# Reading a Tryptophan-Rich Helical Face: One Nanobody, One Edit at a Time

How does a small binder hold on to a surface that is mostly grease, with only a little charge at its margins? That was the problem posed by this site on a bacterial DUF4351 domain-containing protein. Aromatic rings lined its helices, and a short loop beside them offered a few more polar contacts. A binder had to cover the rings with matching nonpolar surface and still satisfy the charged and polar groups nearby.

The binder was a nanobody, a single antibody domain that makes contact mainly through three loops, CDR1, CDR2 and CDR3. Everything reported here, structures and outcomes alike, was computed by models; nothing was measured at the bench. Residues are numbered sequentially along each chain.

Target sequence: MCSGTCEYQREAAWKHFVQWREKVRQIAWQESWLEGFREGWRNALLIVLEARGLLMDEQSRQRIAACSDLAQIERWLLKAVSVQSVQELFEP

Starting nanobody: EVQLVESGGGLVQTGDSLRLSCAASGSLSSMYAIAWFRQAPGKQRELVARVMRGGGPDYADFAKVRFTISRDTAKQTVYLQMSSLRPEDTAVYYCAVIDSKNSYWGQGTQVTVSS

Here is the predicted structure of the unmutated complex.
């Protein structure tokens, strides 16, 4: 009987996990640099809003998380230093 | 839309230097990132060097000492200066940029380093 406690099974699973993790890291480094760059800019925006103590509702968080336009994220980041609410961020 | 054209590749010997050029059809100063990648036969594409908006250059570990990324904003051209070339540097080298919405890639230039 080998369910859940098989040493060979556990070793194989661990080896696959380590290999998968390394491949994901290399792919993210080499092929996903645009999305990593976007994520960094989104995170910078969230950090500024949090540092200013502005309340973040879930809809606003999702709107920022869904944005893939770096120029839009840059415009929001510039506003984030002066707005009085997160909703002002999204105004024209 | 930005078009990128790499040039300067070729067959060189171990220890040689080579400068790659990447001519851009648009303003490099409007880009959020500019980079060189390489892909050796049978291997995954890997970052060689990059410059991000507002920052200085970053390099992969293998490139830190031997390679230099630079740009000439008047000519809209990105360079990769490579020195002390080794057979392991044999690859197709790609120029890449990121604007506000997209990444753009050139077709690549072949660098072959013989022993």

In the starting model, the binder's Tyr32 (CDR1) lay against the target's Phe37, Trp41, Leu70 and Glu74, and also hydrogen-bonded to Glu74. Arg53 (CDR2) formed a salt bridge with that same glutamate, while Met52 covered Phe37. From CDR3, Ile98 sat on Trp33 and Leu34, and Ser100 paired backbone to backbone with Leu70. This was the first reference. Each candidate below was compared with the reference of its moment, which changed only when a candidate was predicted to be better.

## 1. Y32H/I98F

The first candidate carried two swaps, Y32H in CDR1 and I98F in CDR3, and it was a poorer predicted binder than the reference. Tyr32 had covered Phe37, Trp41 and Leu70 and bonded to Glu74; Ile98 had rested on Trp33 and Leu34. The model could not place either replacement reliably. Histidine is smaller and more polar than tyrosine, which may have suited the greasy patch less well, but the pair cannot be separated.

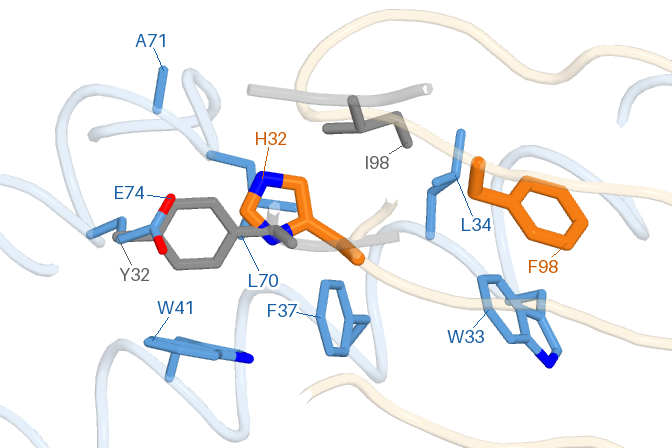
Close-up of Y32H/I98F, with the old side chains in gray, the new ones in orange and target residues Trp33, Leu34, Phe37, Trp41, Leu70, Ala71 and Glu74 in blue. These views use one predicted model apiece and draw its polar contacts as dashes; some don't hold up in repeat predictions, and the text doesn't count them.

## 2. R53K/I98L

Next came R53K in CDR2 together with I98L in CDR3. Here too the prediction was poorer, and the reference stayed put. Arg53 had made the salt bridge to the target's Glu74, and Ile98 had covered Trp33 and Leu34. Both swaps were conservative, one keeping the positive charge and the other the nonpolar character. With no dependable pose for the variant, the contacts do not say which change hurt.

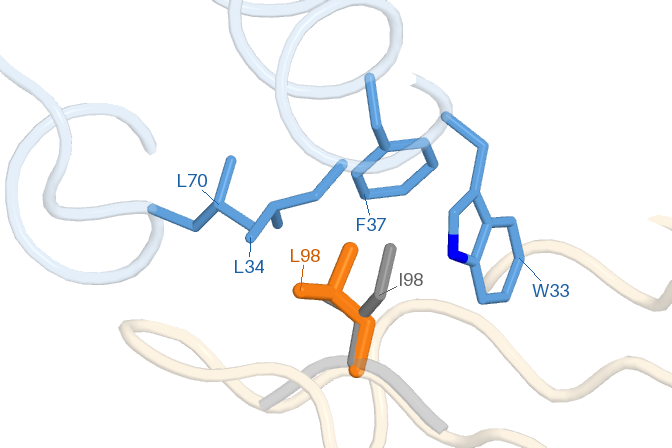
Close-up of I98L laid onto the earlier design's pose, with target residues Trp33, Leu34, Phe37 and Leu70.

## 3. S100A/S103G

This candidate trimmed two CDR3 serines, S100A and S103G. It came out about level with the reference, which was kept. Ala100 held the same backbone pairing with the target's Leu70 and the same contact with Ala71, while residue 103 grazed Leu34 before and after. The likely reading is that the hydroxyl of Ser100 contributed little, since the backbone bond does not depend on it.

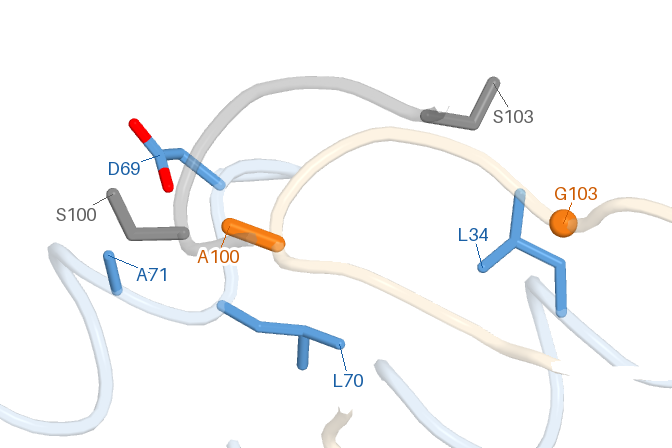
Close-up of S100A/S103G, with target residues Leu34, Asp69, Leu70 and Ala71.

## 4. Y32I

A single swap followed in CDR1, Y32I, and it made a poorer predicted binder. The reference tyrosine touched Phe37, Trp41 and Leu70 and hydrogen-bonded to Glu74. Isoleucine is nonpolar too, but it has neither a ring nor a hydroxyl, so it could not replace that bond. This loss probably mattered, though the variant's own pose was too uncertain to confirm it.

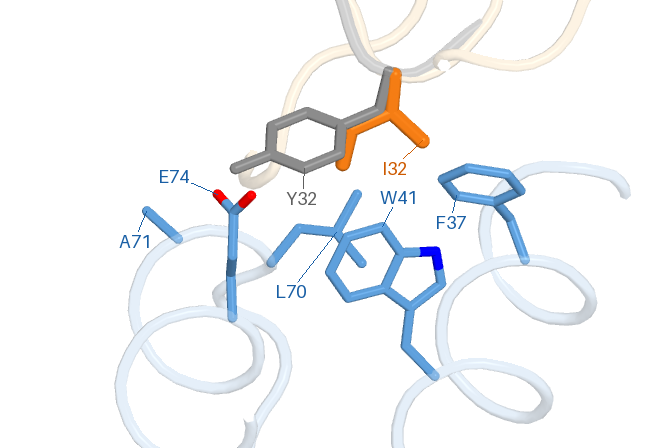
Close-up of Y32I laid onto the earlier design's pose, with target residues Phe37, Trp41, Leu70, Ala71 and Glu74.

## 5. S100F

At the CDR3 serine that had tolerated alanine, the swap was now S100F. The result was a poorer predicted binder, and the reference stood. Ser100 paired with the backbone of the target's Leu70 and lay against Ala71. Phenylalanine is far bulkier, and it may have been too large for a place where the chains ran so close. No trustworthy pose was available to test that idea.

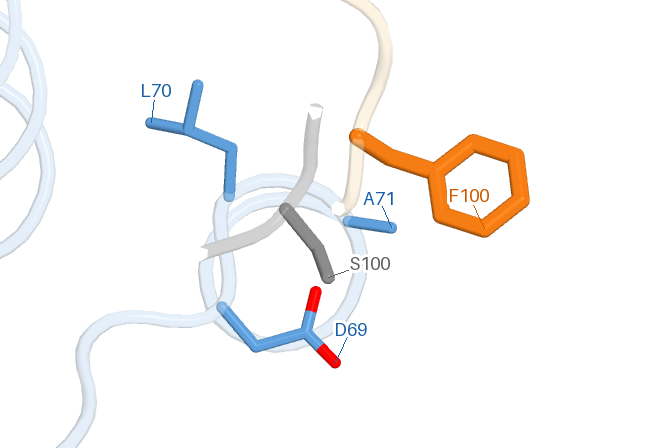
Close-up of S100F, with target residues Asp69, Leu70 and Ala71.

## 6. R53S

R53S, in CDR2, was tried alone. It was a poorer predicted binder than the reference. The arginine's charge had been paired with the target's Glu74; serine is short and neutral and cannot form a salt bridge. That is the simplest explanation, even though the model gave no firm position for Ser53.

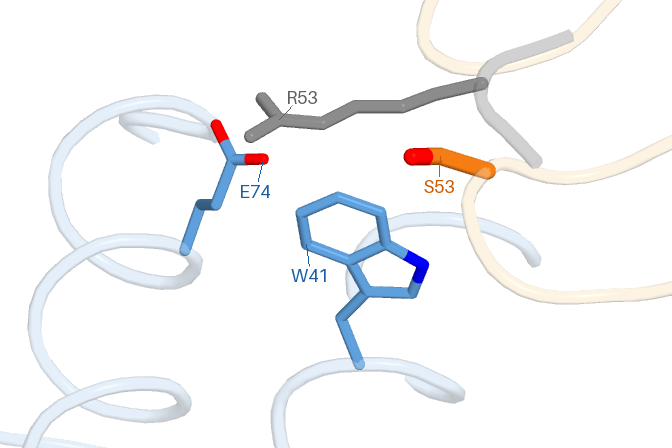
Close-up of R53S, with target residues Trp41 and Glu74.

## 7. G54Y

One step along CDR2, the swap was G54Y. This candidate was a better predicted binder, and it became the new reference. Gly54 had made no lasting contact with the target. In its place, Tyr54 lay against Trp41 and Glu74 and hydrogen-bonded to Glu74. A side chain with both a ring and a hydroxyl plausibly suited this edge, where an aromatic residue and an acid sat side by side.

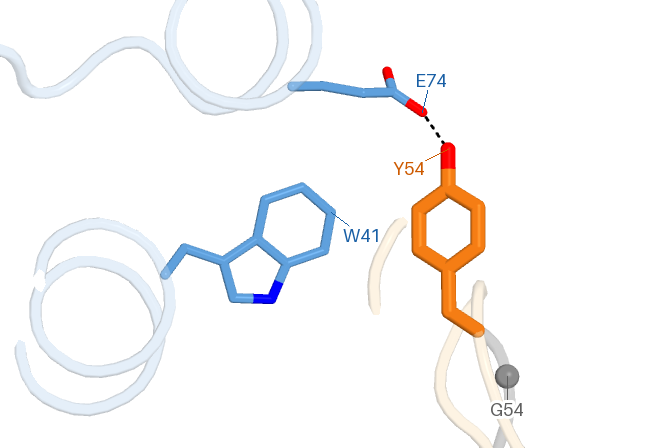
Close-up of G54Y, with target residues Trp41 and Glu74.

## 8. S100D/S103T

Built on the Tyr54 reference, this candidate paired S100D with S103T in CDR3. It was a far poorer predicted binder, so the reference did not move. Ser100 had held its backbone pairing with the target's Leu70 beside Ala71, and Ser103 had touched Trp33 and Leu34. Neither new residue could be placed with confidence. Bringing a negative charge to a nonpolar spot was probably costly, but the threonine came with it, and its share is unknown.

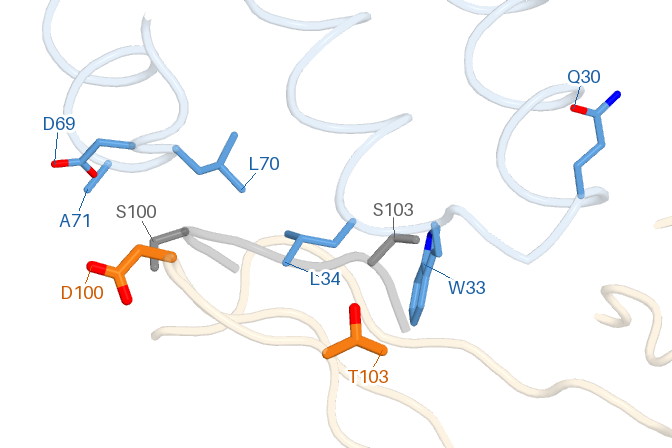
Close-up of S100D/S103T, with target residues Gln30, Trp33, Leu34, Asp69, Leu70 and Ala71.

## 9. R53T

The CDR2 arginine was changed once more, this time by R53T, giving another poorer predicted binder. Here the model did supply a pose: Thr53 had no steady contact with the target, and the salt bridge to Glu74 was gone. Elsewhere, the binder's Gln39 lost its hydrogen bond to the target's Gln26, and Ser103 came away from Trp33. A neutral threonine could not answer the glutamate's charge, which fits the drop.

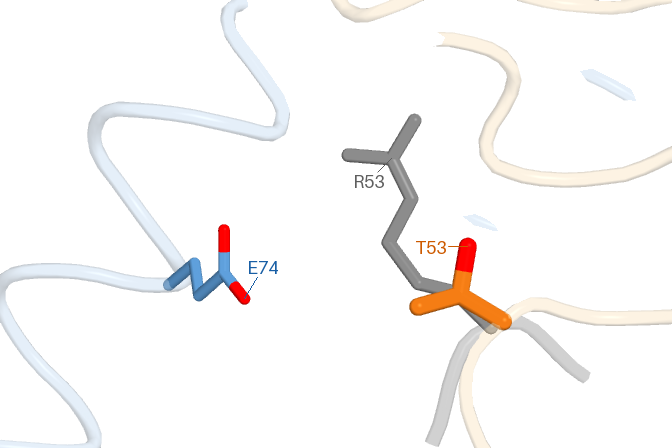
Close-up of R53T, with target residue Glu74.

## 10. Y32E/S103G

Then came Y32E in CDR1 with S103G in CDR3. The pair made a far poorer predicted binder. In the reference, Tyr32 covered Phe37, Trp41 and Leu70 and bonded to Glu74, while Ser103 touched Trp33 and Leu34. Glutamate would have set a second negative charge near the target's Glu74, a likely source of repulsion. The glycine's part cannot be ruled out, and no reliable pose emerged.

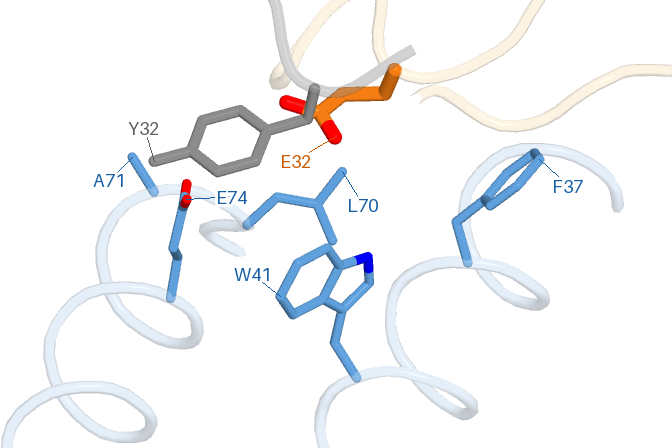
Close-up of Y32E, with target residues Phe37, Trp41, Leu70, Ala71 and Glu74.

## 11. R53Y/I98K

This candidate joined R53Y in CDR2 to I98K in CDR3, and it too was a far poorer predicted binder. Arg53 had been bridged to the target's Glu74, and Ile98 had sat among Trp33, Leu34 and Phe37. The first swap removed a charge where one was paired; the second put a charge among nonpolar side chains. Either could have done the damage, and the uncertain pose does not apportion it.

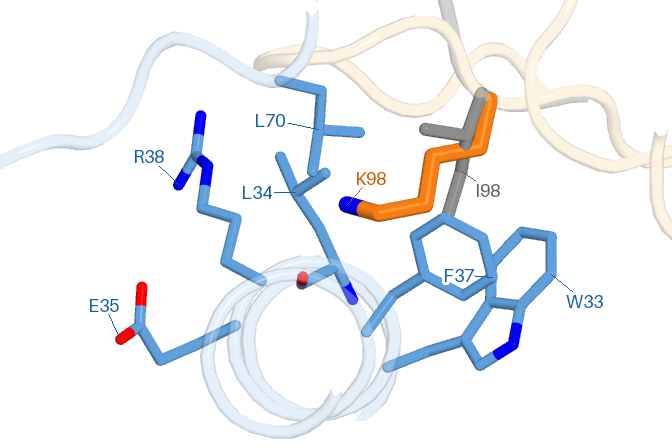
Close-up of I98K laid onto the earlier design's pose, with target residues Trp33, Leu34, Glu35, Phe37, Arg38 and Leu70.

## 12. V97D

V97D, a lone CDR3 swap, gave a far poorer predicted binder. Val97 had only skimmed the target's Trp33, so direct contact explains little of so large a fall. An acid in this nonpolar neighborhood may have been unfavorable, but with no dependable pose that remains a guess.

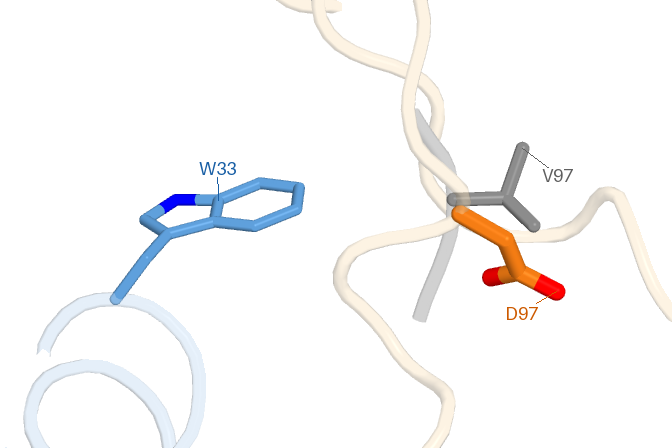
Close-up of V97D laid onto the earlier design's pose, with target residue Trp33.

## 13. M52E/D99A

Two loops changed here: M52E in CDR2 and D99A in CDR3. The candidate was a better predicted binder and took over as the reference. Met52 had covered the target's Phe37; Glu52 kept that contact, added one with Trp33 and hydrogen-bonded to it. Residue 99, which had just brushed Leu70, now made a backbone hydrogen bond to Arg38. The binder also shifted, and it gave up Gln39's bond to Gln26, Ser100's contact with Ala71 and Ser103's with Trp33. The new hydrogen bonds may have outweighed those losses, but the two swaps cannot be credited separately.

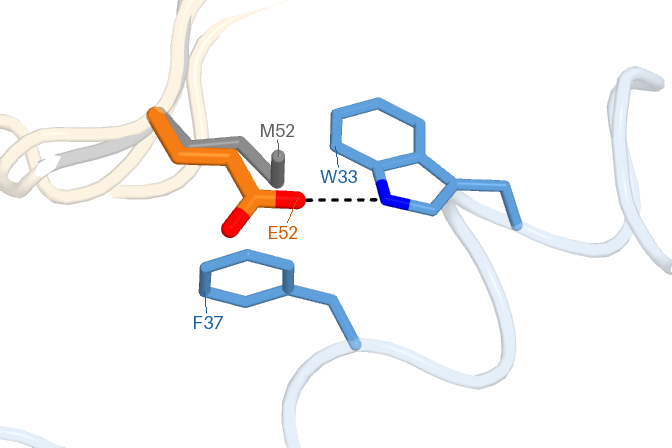
Close-up of M52E, with the old binder laid onto the new pose and target residues Trp33 and Phe37.

## 14. A33V/E52Y

The next candidate combined A33V in CDR1 with E52Y in CDR2, so the recent glutamate was itself replaced. This was again a better predicted binder, and it became the reference. Val33 touched the target's Trp33 and Phe37, just as Ala33 had. Tyr52 kept Phe37 but lost the contact and hydrogen bond with Trp33. Meanwhile Ser100 returned to Ala71 and Ser103 to Trp33. Added nonpolar and aromatic surface probably suited this patch, though which swap helped more is unresolved.

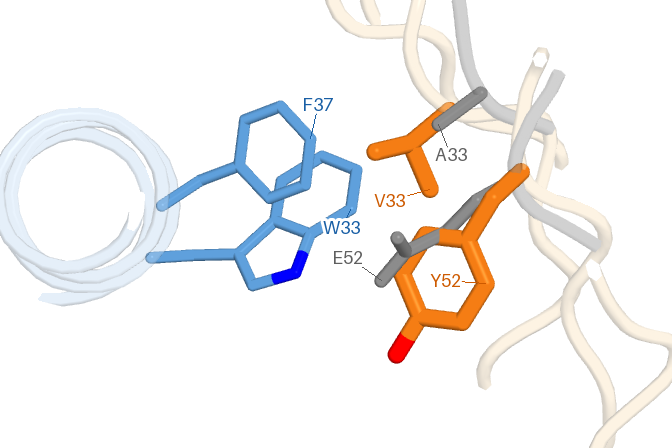
Close-up of A33V/E52Y, with the old binder laid onto the new pose and target residues Trp33 and Phe37.

## 15. I98R

Position 98 in CDR3 was revisited alone, with I98R. The outcome was a far poorer predicted binder. Ile98 had been nestled against the target's Trp33, Leu34 and Phe37. Arginine is long and charged, and burying that charge among nonpolar side chains was probably expensive, although its modelled position was not reliable.

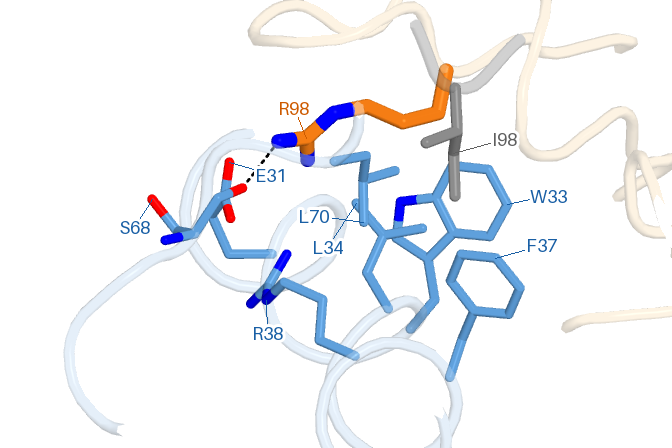
Close-up of I98R, with target residues Glu31, Trp33, Leu34, Phe37, Arg38, Ser68 and Leu70.

## 16. V33A/Y54G

This candidate returned two positions to their starting residues, V33A in CDR1 and Y54G in CDR2. It was a poorer predicted binder than the reference. Ala33 still met the target's Phe37 but no longer Trp33, and Gly54 lost everything Tyr54 had made with Trp41 and Glu74. Ser103 also left Trp33. Less side-chain surface plausibly meant a weaker predicted grip, with the blame shared between the swaps.

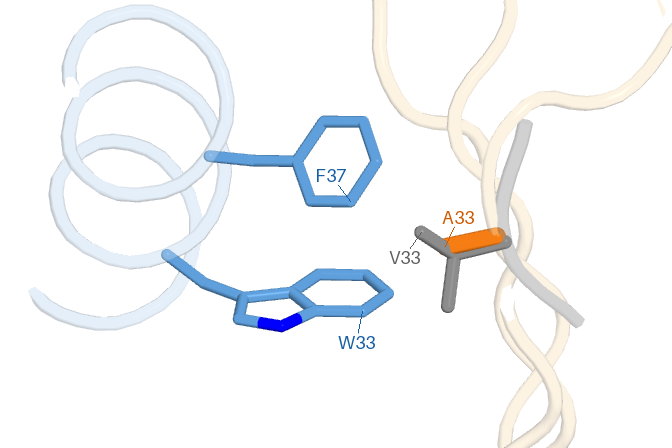
Close-up of V33A, with target residues Trp33 and Phe37.

## 17. V97W

The last swap was V97W in CDR3, and it gave a poorer predicted binder. Val97 had barely met the target's Trp33; Trp97 found no steady contact at all, and Ser103 lost its own hold on Trp33. The much larger side chain may simply have been hard to accommodate.

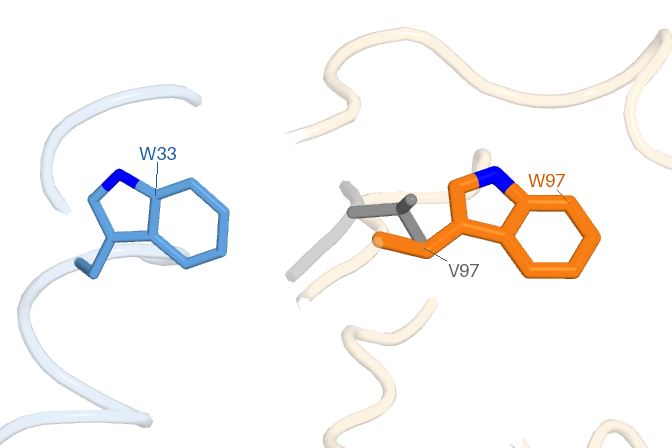
Close-up of V97W, with target residue Trp33.

The reference from candidate 14 therefore finished as the overall best, predicted to be far better than the starting nanobody. It carried A33V, M52Y, G54Y and D99A, and the model was moderately confident in its interface.

Final nanobody: EVQLVESGGGLVQTGDSLRLSCAASGSLSSMYVIAWFRQAPGKQRELVARVYRYGGPDYADFAKVRFTISRDTAKQTVYLQMSSLRPEDTAVYYCAVIASKNSYWGQGTQVTVSS

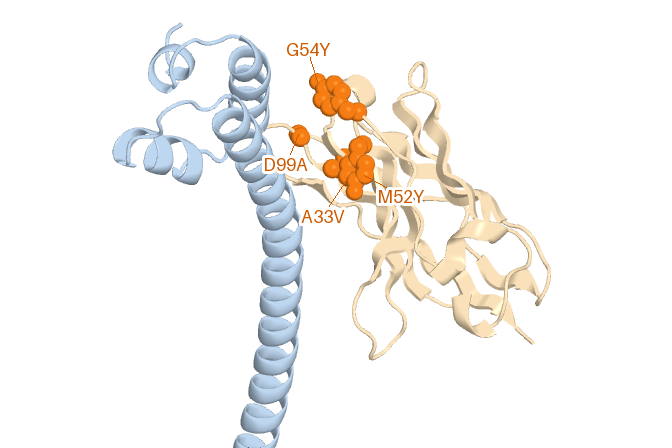
The whole final complex, with the target in pale blue, the binder in pale orange and the side chains that differ from the start as orange spheres.

## What this target wants from a binder

The predictions favor a nonpolar, partly aromatic binder surface over the target's Trp33, Phe37 and Trp41, with polar groups kept for Glu74 at the edge. Binder position 32 favored tyrosine: histidine, isoleucine and glutamate all fared worse, though only isoleucine was tried alone. Position 53 favored arginine, since neutral serine and threonine each fell short by themselves; lysine was tested only alongside another swap. Tyrosine at 54 improved the prediction on its own.

In CDR3, position 98 favored isoleucine. Arginine there was strongly disfavored, and leucine, phenylalanine and lysine appeared only in poorer pairs. Position 100 favored something small, with serine and alanine about equal and phenylalanine worse. Position 97 favored valine over both aspartate and tryptophan, for reasons the contacts leave open.

Some lessons stay tentative. Valine at 33, tyrosine at 52 and alanine at 99 arrived in helpful pairs, so their separate worth is unknown. What the predictions advise against is clearer: charge placed in the nonpolar center, bulk where the CDR3 backbone meets Leu70, and the loss of arginine's partnership with Glu74.